A nanobody against a TrpR-like protein

A lone tryptophan sat among the many lysines of the site considered here, a patch of helices and loops on the TrpR-like protein YerC/YecD from the Microgenomates group. The binder was a nanobody of 120 residues. Every structure and binding outcome described here was predicted by computer, and none was measured.

The target sequence: MSENFPDTKDKQLIKALASLKTPAEVQAFLRDIFTISEIKEAANRFEMARLLWSTKKSYLEIAAATKASATTVTRVADWLFKKGGSGYQVALKRLFPSKKS

The starting nanobody: EVQLVESGGGLVQPGGSLRLSCTTSTSISRLNSMGWYRQAPGKQRELVASIFSNGLISYADSMKGRFTISRDNARNTVFLEMNNLTTEDTAVYYCNAERPGRTRGFDDYWGQGTQVTVSS

Structure prediction before any mutation:
């Protein structure tokens, strides 16, 4: 049995997100549909992904910097690099496009 | 081992167009992504565009819709269509393929690079 994602309601939410054009619009929408705690948790998860992407910090160092468990950082890394984390990668490649050869 | 062969570079006048091609020895569906980077003299290699195995595409913000990445999975080939070229686009363009690494990050594979020169 597969997960029902994206179902019809998920697709409607995805369309709404894709229609937002400015940081101000995105901020307003996030504030309306999430609690502050949910926003902060998501932002912290993205910070873990950014540190994994942009630095050589160990998983323990990242856990300390983001006040998360090493297990959580490991799961983010596994998703980002091994489980098809293309959503993270699109954002990170746009924001941090440089690569040394 | 992933081998990449680029073609399509050359000399072009400002406002012109070029189409780059990159053929890979590995099925594109088995890679995390393929894409194009460019490097001007004295600068870091920077992203131009990536296409992921699931079809999602990422462009660097600086490309401003002038460049289009596409793929032909049957021919293991990725293309970069470059339009309205300016002298700022002069660089060596490298095909890149990413495969999940053994520990962290990706194993990167690079072509030899193809020179694009935009000049009057």
């Amino acid at each position: 049995m597969s997960e029902n994602f994206p179902d019809t309601k998920d697709k409607q939410l995805i369309k709404a997100l894709a229609s937002l054009k400015t940081p101000a619009e995105v901020q307003a929408f996030l504030r309306d549909i999430f609690t502050i705690s949910e926003i902060k948790e998501a932002a912290n998860r993205f910070e873990m992904a950014r540190l994994l992407w942009s630095t050589k910090k160990s998983y323990l160092e990242i856990a300390a910097a983001t006040k998360a468990s090493a297990t959580t950082v490991t799961r983010v890394a596994d998703w980002l690099f091994k489980k098809g984390g293309s959503g993270y990668q699109v954002a990170l490649k746009r924001l941090f496009p440089s690569k040394k050869s | 081992e992933v081998q990449l062969v680029e073609s399509g570079g050359g000399l072009v006048q400002p406002g012109g167009s070029l189409r780059l091609s990159c053929t890979t020895s590995t099925s594109i569906s088995r890679l995390n992504s393929m894409g194009w980077y460019r490097q001007a003299p004295g600068k870091q290699r920077e992203l131009v565009a990536s296409i992921f195995s699931n079809g999602l595409i990422s462009y660097a913000d600086s490309m401003k819709g002038r460049f289009t990445i596409s793929r032909d999975n049957a021919r293991n080939t990725v293309f970069l269509e470059m339009n309205n070229l300016t002298t700022e686009d002069t660089a060596v363009y490298y095909c890149n393929a990413e495969r999940p690494g053994r520990t962290r990050g990706f194993d990167d594979y690079w072509g030899q690079g193809t020179q694009v020169t935009v000049s009057s």

Residues are numbered sequentially along each chain, without antibody numbering. In the starting model, the nanobody's CDR2 lay along the target helix carrying Ser86, Gln89, Val90 and Lys93. CDR3 reached toward the target's Trp53 and Phe81, while the framework met the C-terminal tail around Lys99. Each step mutated the nanobody and was compared with the reference, the best design up to that point.

Step 1. With Glu98Asp/Arg104Lys, both in CDR3, the modelled interface deteriorated. Glu98 had formed salt bridges with the target's Lys93 and Lys99, but the shorter aspartate reached only Lys93. Arg104 had hydrogen-bonded to the target backbone at Leu52, Thr55 and Lys57, whereas lysine bonded at Lys56 and Lys57 and left Phe81. Both mutations preserved charge, so reach and shape probably mattered, though their effects could not be separated.

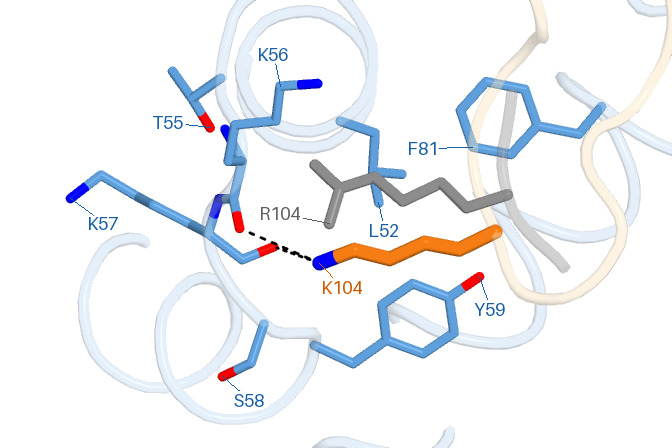
Arg104Lys near the target's Leu52, Thr55, Lys56 and Lys57, with the old side chain gray, the new one orange and target residues blue. Throughout, dashed lines are the polar contacts of just the one model drawn; the discussion ignores those that don't recur across predictions.

Step 2. Arg104Glu, tried alone, also made the modelled interface deteriorate. Glutamate only grazed the target's Tyr59, giving up the backbone hydrogen bonds and the packing against Leu52 and Phe81. Arginine can donate hydrogen bonds to backbone carbonyls and a carboxylate cannot, which probably explained the loss. The starting design remained the reference.

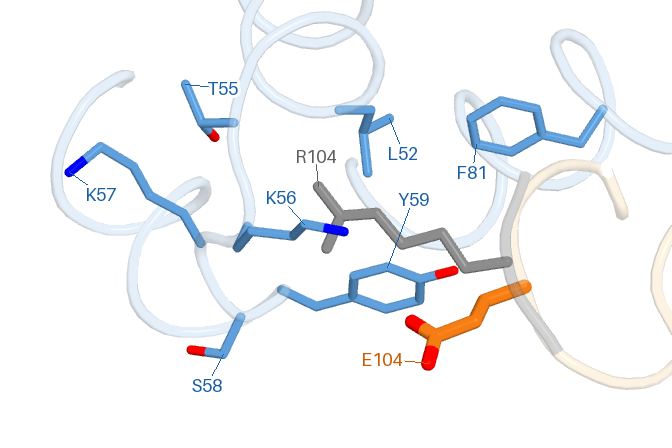
Arg104Glu beside the target's Leu52, Thr55, Lys57 and Tyr59.

Step 3. Ile57Thr/Gly101Pro improved the modelled interface, and both mutations were carried forward. Neither new residue held a steady contact: CDR2 position 57 stopped brushing the target's Arg94, and CDR3 position 101 lost its backbone hydrogen bond to Lys82. Elsewhere, the binder's Ser58 gained a hydrogen bond to Arg94, and Arg104 gained one to the backbone of the target's Leu51. Proline may have stiffened CDR3 usefully, but neither mutation was tested alone.

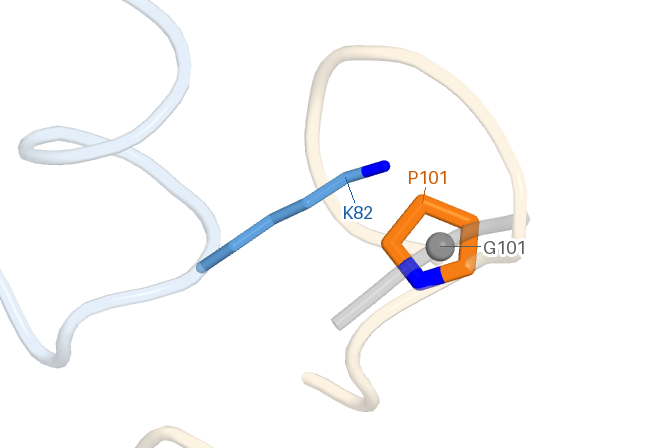
Gly101Pro near the target's Lys82.

Step 4. The modelled interface deteriorated under Ser58Val/Glu98Ile. In CDR2, valine still rested on the target's Val90 but could not hydrogen-bond to Arg94. Isoleucine traded the salt bridges to Lys93 and Lys99 for packing against Trp53. The nanobody also shifted, and its Arg104 lost backbone bonds to the target's Leu51 and Leu52. The new hydrophobic contact apparently did not make up for these losses.

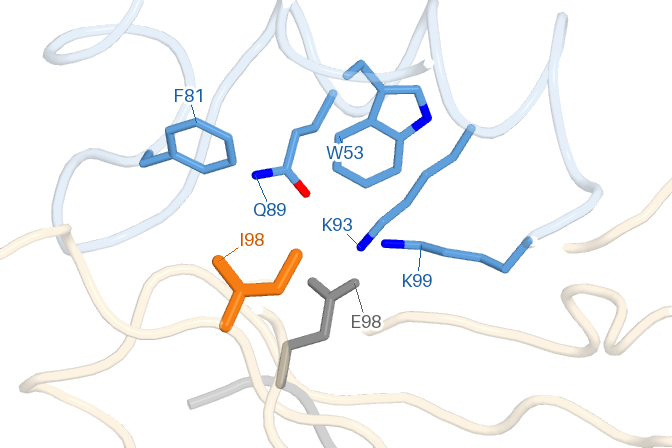
Glu98Ile among the target's Trp53, Lys93 and Lys99.

Step 5. Ser53Lys, in CDR2, brought an improvement in the modelled interface and joined Thr57 and Pro101 in the reference. Neither serine nor lysine made a steady contact with the target, and no other contact changes were noted. The contacts therefore left this gain unexplained.

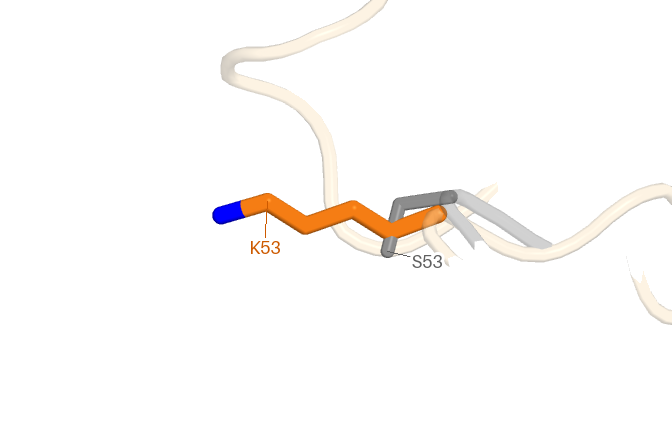
Ser53Lys, with no target residue close enough to be drawn.

Step 6. Asn54Met/Phe106Met caused a large deterioration of the modelled interface. In CDR2, methionine lost the hydrogen bond that Asn54 had made to the target's Ser86 and found nothing in its place. In CDR3, Phe106 had lain against the target's Phe81 and Gln89, while the flexible methionine kept only Phe81. Either loss could have contributed.

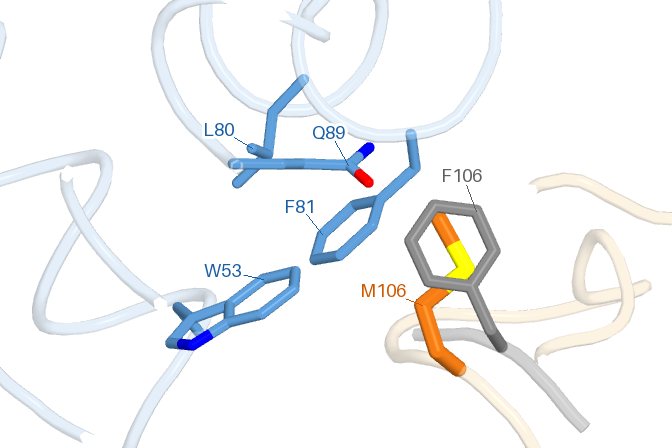
Phe106Met near the target's Trp53, Phe81 and Gln89.

Step 7. Glu98Asp came back on its own, and the modelled interface deteriorated sharply. Aspartate again kept the salt bridge to the target's Lys93 and missed Lys99. The framework loosened around the target's tail too, as Tyr37 left Lys99 and Arg45 left Lys100 and Ser101. Glutamate's extra methylene seemed to be what let one carboxylate serve both lysines, perhaps holding the tail against the framework.

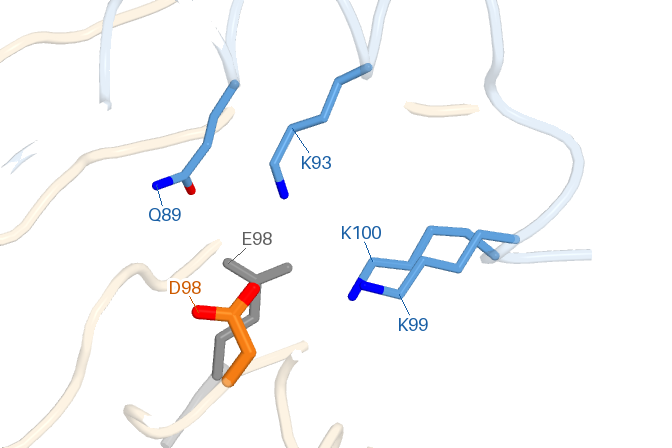
Glu98Asp with the target's Lys93, Lys99 and Lys100.

Step 8. After Leu56Phe in CDR2, the modelled interface deteriorated. Leucine had packed against the target's Ser86, and the ring extended that contact to Val90. Its neighbours in the binder lost out, however: Phe52 came away from Lys93, and Asn54 no longer bonded to Ser86. The larger side chain probably disturbed the seating of CDR2 on the helix.

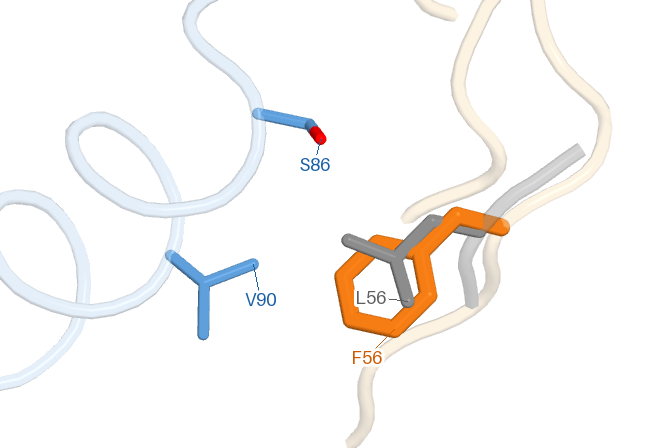
Leu56Phe against the target's Ser86 and Val90.

Step 9. Thr103Glu left the modelled interface essentially unchanged and was not kept. Threonine and glutamate alike made only glancing contact with the target's Tyr59 and Lys82. At this edge of CDR3, placing an acid near a lysine was not enough to produce a salt bridge.

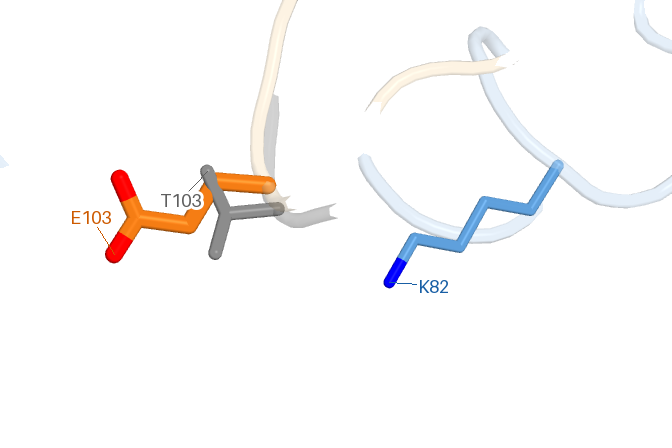
Thr103Glu near the target's Lys82.

Step 10. A steep deterioration of the modelled interface followed Leu56Val/Ser58Asn. The shorter valine lost the packing on the target's Ser86 and merely skimmed Gly85 and Val90. Asn58 kept the hydrogen bond to Arg94 and added packing there. Meanwhile the binder's Asn54 switched from Ser86 to the backbone of Gly85, and framework Leu47 left Lys93. CDR2 seemed to have settled less favorably, although neither mutation could be singled out.

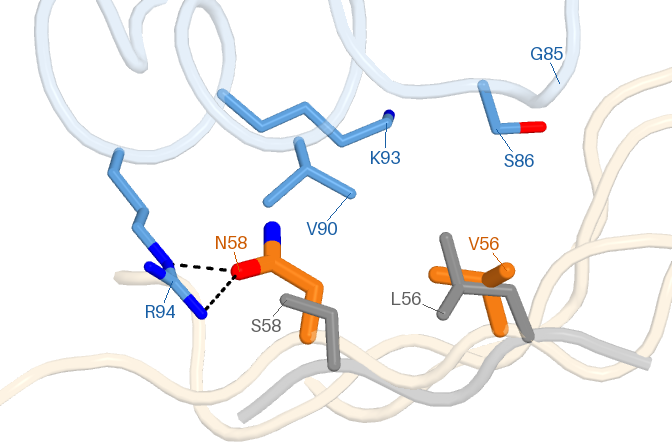
Leu56Val and Ser58Asn along the target's Gly85, Ser86, Val90 and Arg94.

Step 11. With Gly55Asp/Glu98His, the modelled interface deteriorated severely. CDR2 position 55 had no steady contact before or after. Histidine, like isoleucine earlier, leaned on the target's Trp53 and made neither salt bridge, and the binder's Tyr37 and Asp108 lost their packing on Lys99. This fitted a need for glutamate at position 98, though replacing a loop glycine may have carried its own cost.

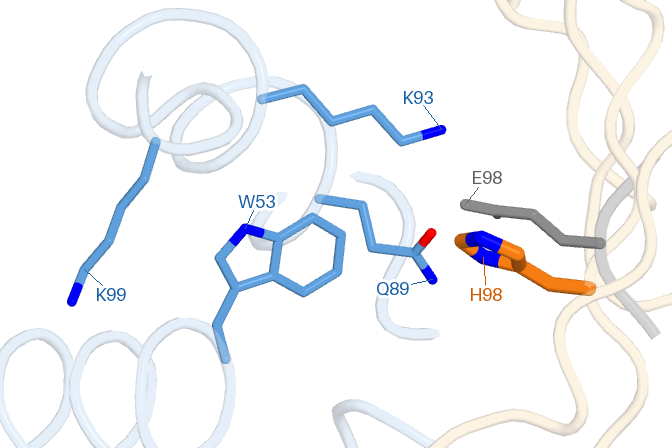
Glu98His among the target's Trp53, Lys93 and Lys99.

Step 12. Thr57Ile/Ser58Val made no appreciable difference to the modelled interface, so the reference stood. Position 57 stayed clear of the target. Valine gave up serine's hydrogen bond to the target's Arg94 but packed against Val90, Lys93 and Arg94, while the binder's Asn54 lost its bond to Ser86. Added packing may have offset the polar losses, which suggested that neither hydrogen bond was indispensable.

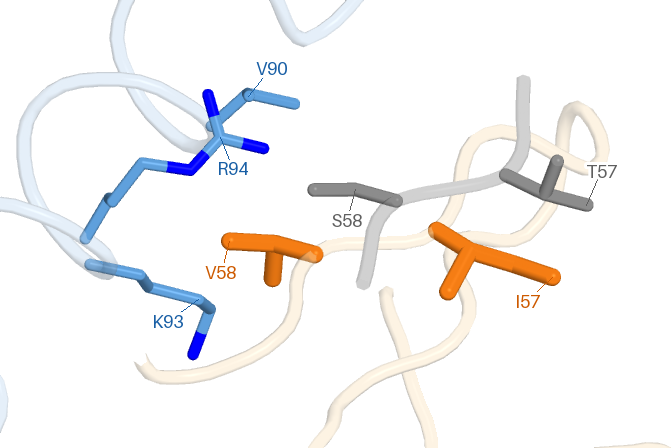
Thr57Ile and Ser58Val beside the target's Val90, Lys93 and Arg94.

Step 13. Arg104Ser made the modelled interface deteriorate markedly. Serine retained contact with the target's Phe81, but lost the packing on Leu52 and Tyr59 and the backbone bonds to Leu52, Thr55 and Lys57. Arginine appeared to do two jobs here, its long stem lying against hydrophobic residues while its guanidinium bonded to the end of a helix and the loop beyond.

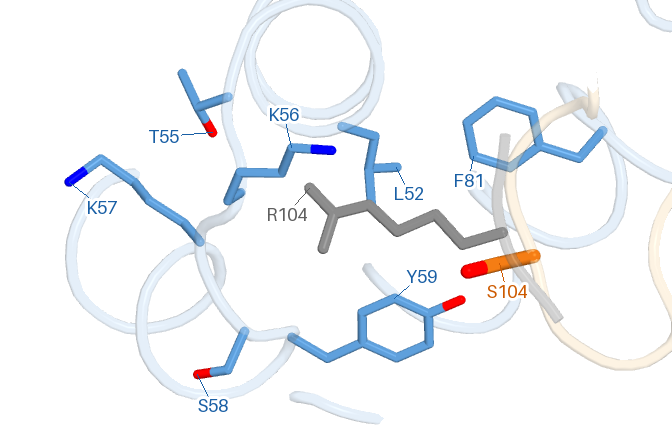
Arg104Ser with the target's Leu52, Thr55, Lys57, Tyr59 and Phe81.

Step 14. For Leu56Asn/Tyr59Asp, both in CDR2, the deterioration of the modelled interface was large. Asparagine replaced leucine's packing on the target's Ser86 with a hydrogen bond. Aspartate, like the tyrosine before it, hardly reached the target's Arg94, and the binder's Ser58 lost its bond to that arginine. Despite some new framework contacts with the tail, this more polar CDR2 seemed to suit the helix poorly.

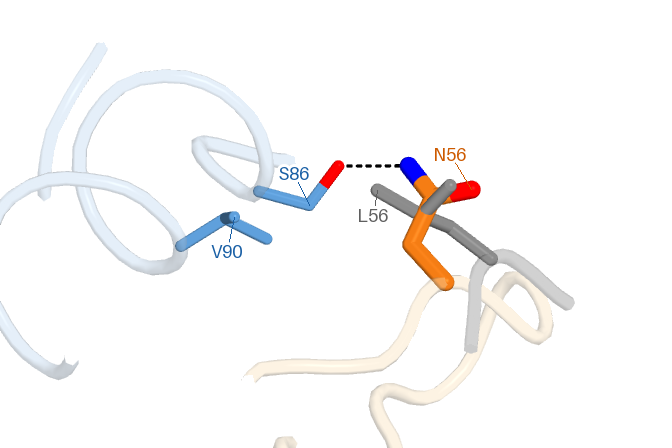
Leu56Asn beside the target's Ser86 and Val90.

Step 15. Ser58Trp/Thr103Gln deteriorated the modelled interface by a wide margin. Tryptophan covered the target's Val90, Lys93 and Arg94, as valine had, and lost the hydrogen bond to Arg94. Gln103 only brushed Lys82. Farther off, framework Tyr37 and Arg45 lost their packing on the tail. The bulky indole was a plausible cause, since position 103 had tolerated glutamate, but it was not tested alone.

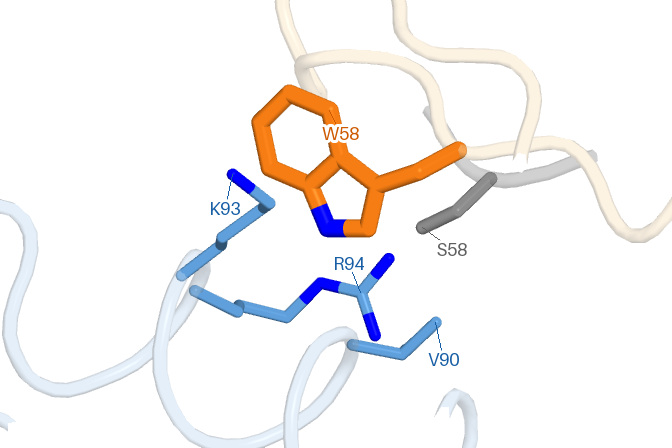
Ser58Trp over the target's Val90, Lys93 and Arg94.

Step 16. When Leu56Phe/Tyr59Arg was tried, the modelled interface deteriorated greatly. The ring again packed on the target's Ser86 and Val90, and again the binder's Phe52 lost Lys93 and Asn54 lost Ser86. Arg59 gained a hydrogen bond to the target's Arg94, but only through its backbone. Its positive charge may have been an added burden near this basic stretch of helix.

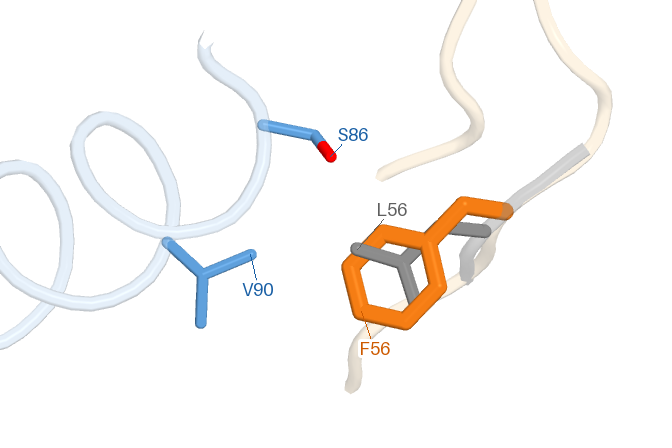
Leu56Phe with the target's Ser86 and Val90.

Step 17. Arg104Lys/Asp108Gln, both in CDR3, produced a heavy deterioration of the modelled interface. Lysine packed on the target's Leu52 and Phe81, but of arginine's backbone bonds it kept only the one to Lys57. Neutral glutamine lost Asp108's salt bridge and packing with Lys99, and framework Tyr37 and Arg45 came off the tail. Both ends of the interface were thus affected, and either may have driven the result.

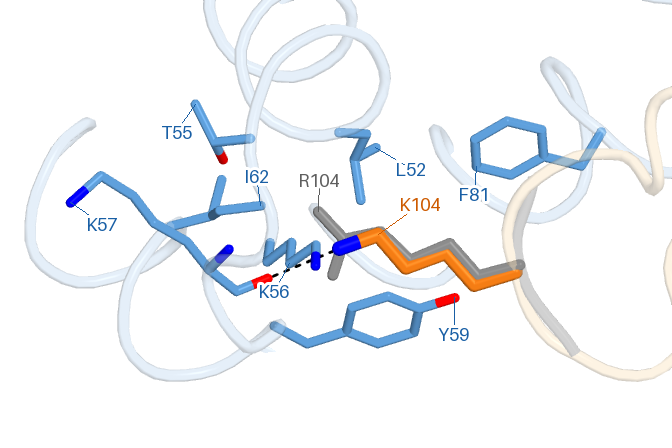
Arg104Lys near the target's Leu52, Thr55, Lys57 and Phe81.

Step 18. Phe52Leu, in CDR2, led the modelled interface to deteriorate. The ring had spanned the target's Ser86, Gln89, Val90 and Lys93, whereas leucine touched only Ser86. The binder's Leu56 and Ser58 also lost packing on that helix, and new hydrogen bonds elsewhere did not compensate. A broad aromatic face seemed better able to cover successive helical turns.

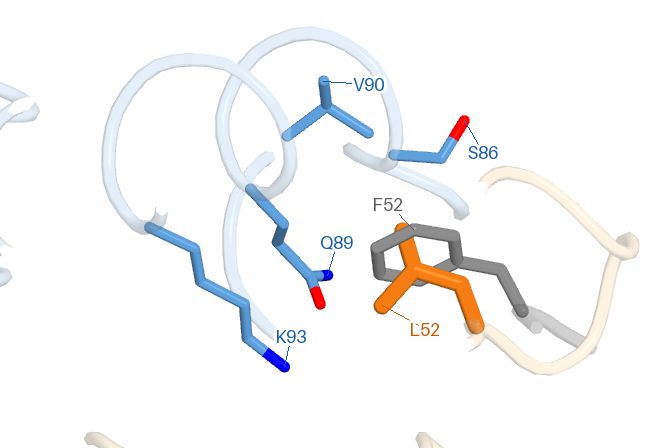
Phe52Leu against the target's Ser86, Gln89, Val90 and Lys93.

Step 19. Under Phe52Met/Phe106Leu, the modelled interface deteriorated substantially. Met52 held the target's Ser86 and Gln89 but missed Val90 and Lys93. Leu106 kept Phe81 and exchanged Gln89 for Trp53, while the binder's Arg104 came away from Phe81. Hydrophobicity alone apparently could not replace this pair of rings.

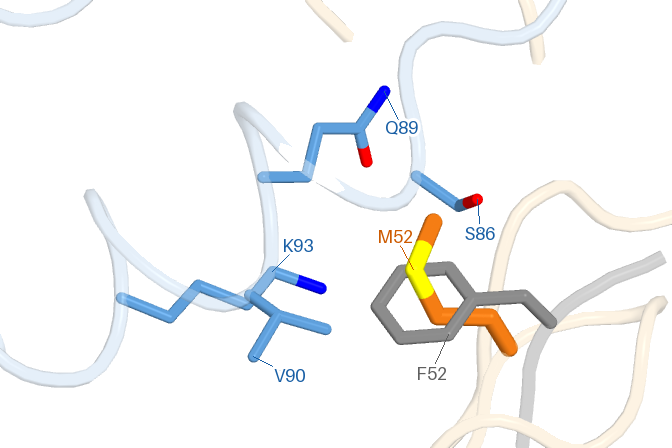
Phe52Met against the target's Ser86, Gln89, Val90 and Lys93.

The best design overall was the reference from step 5, carrying Ser53Lys/Ile57Thr/Gly101Pro. Its interface was predicted with confidence and was much improved over the start, although none of the mutated residues steadily touched the target.

The final sequence: EVQLVESGGGLVQPGGSLRLSCTTSTSISRLNSMGWYRQAPGKQRELVASIFKNGLTSYADSMKGRFTISRDNARNTVFLEMNNLTTEDTAVYYCNAERPPRTRGFDDYWGQGTQVTVSS

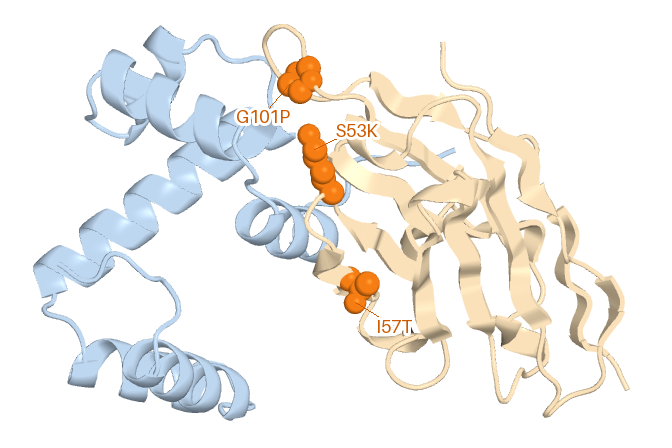
The final complex, with the target pale blue, the binder pale orange and the side chains that differ from the start as orange spheres.

So what did this target want from a binder? The predictions favored arginine at binder position 104, bonding to the target backbone at Leu52, Thr55 and Lys57, and glutamate at 98, long enough to bridge Lys93 and Lys99. They favored phenylalanine at 52, spread across the helix from Ser86 to Lys93, with leucine at 56 and a small side chain at 58 beside it. Phe106 against the target's Phe81, Asn54 against Ser86 and Asp108 against Lys99 also looked worth keeping, though they were changed only in pairs with other mutations. Framework Tyr37, Arg45 and Trp110 completed the interface along the target's tail.

The predictions argued against shortening or neutralizing Glu98, replacing Arg104 even with lysine, exchanging the phenylalanines for aliphatic residues, and crowding CDR2 with more rings. New contact with the target's Trp53 never rescued a design. What the predictions favored was keeping the main contacts intact and varying the loop positions around them.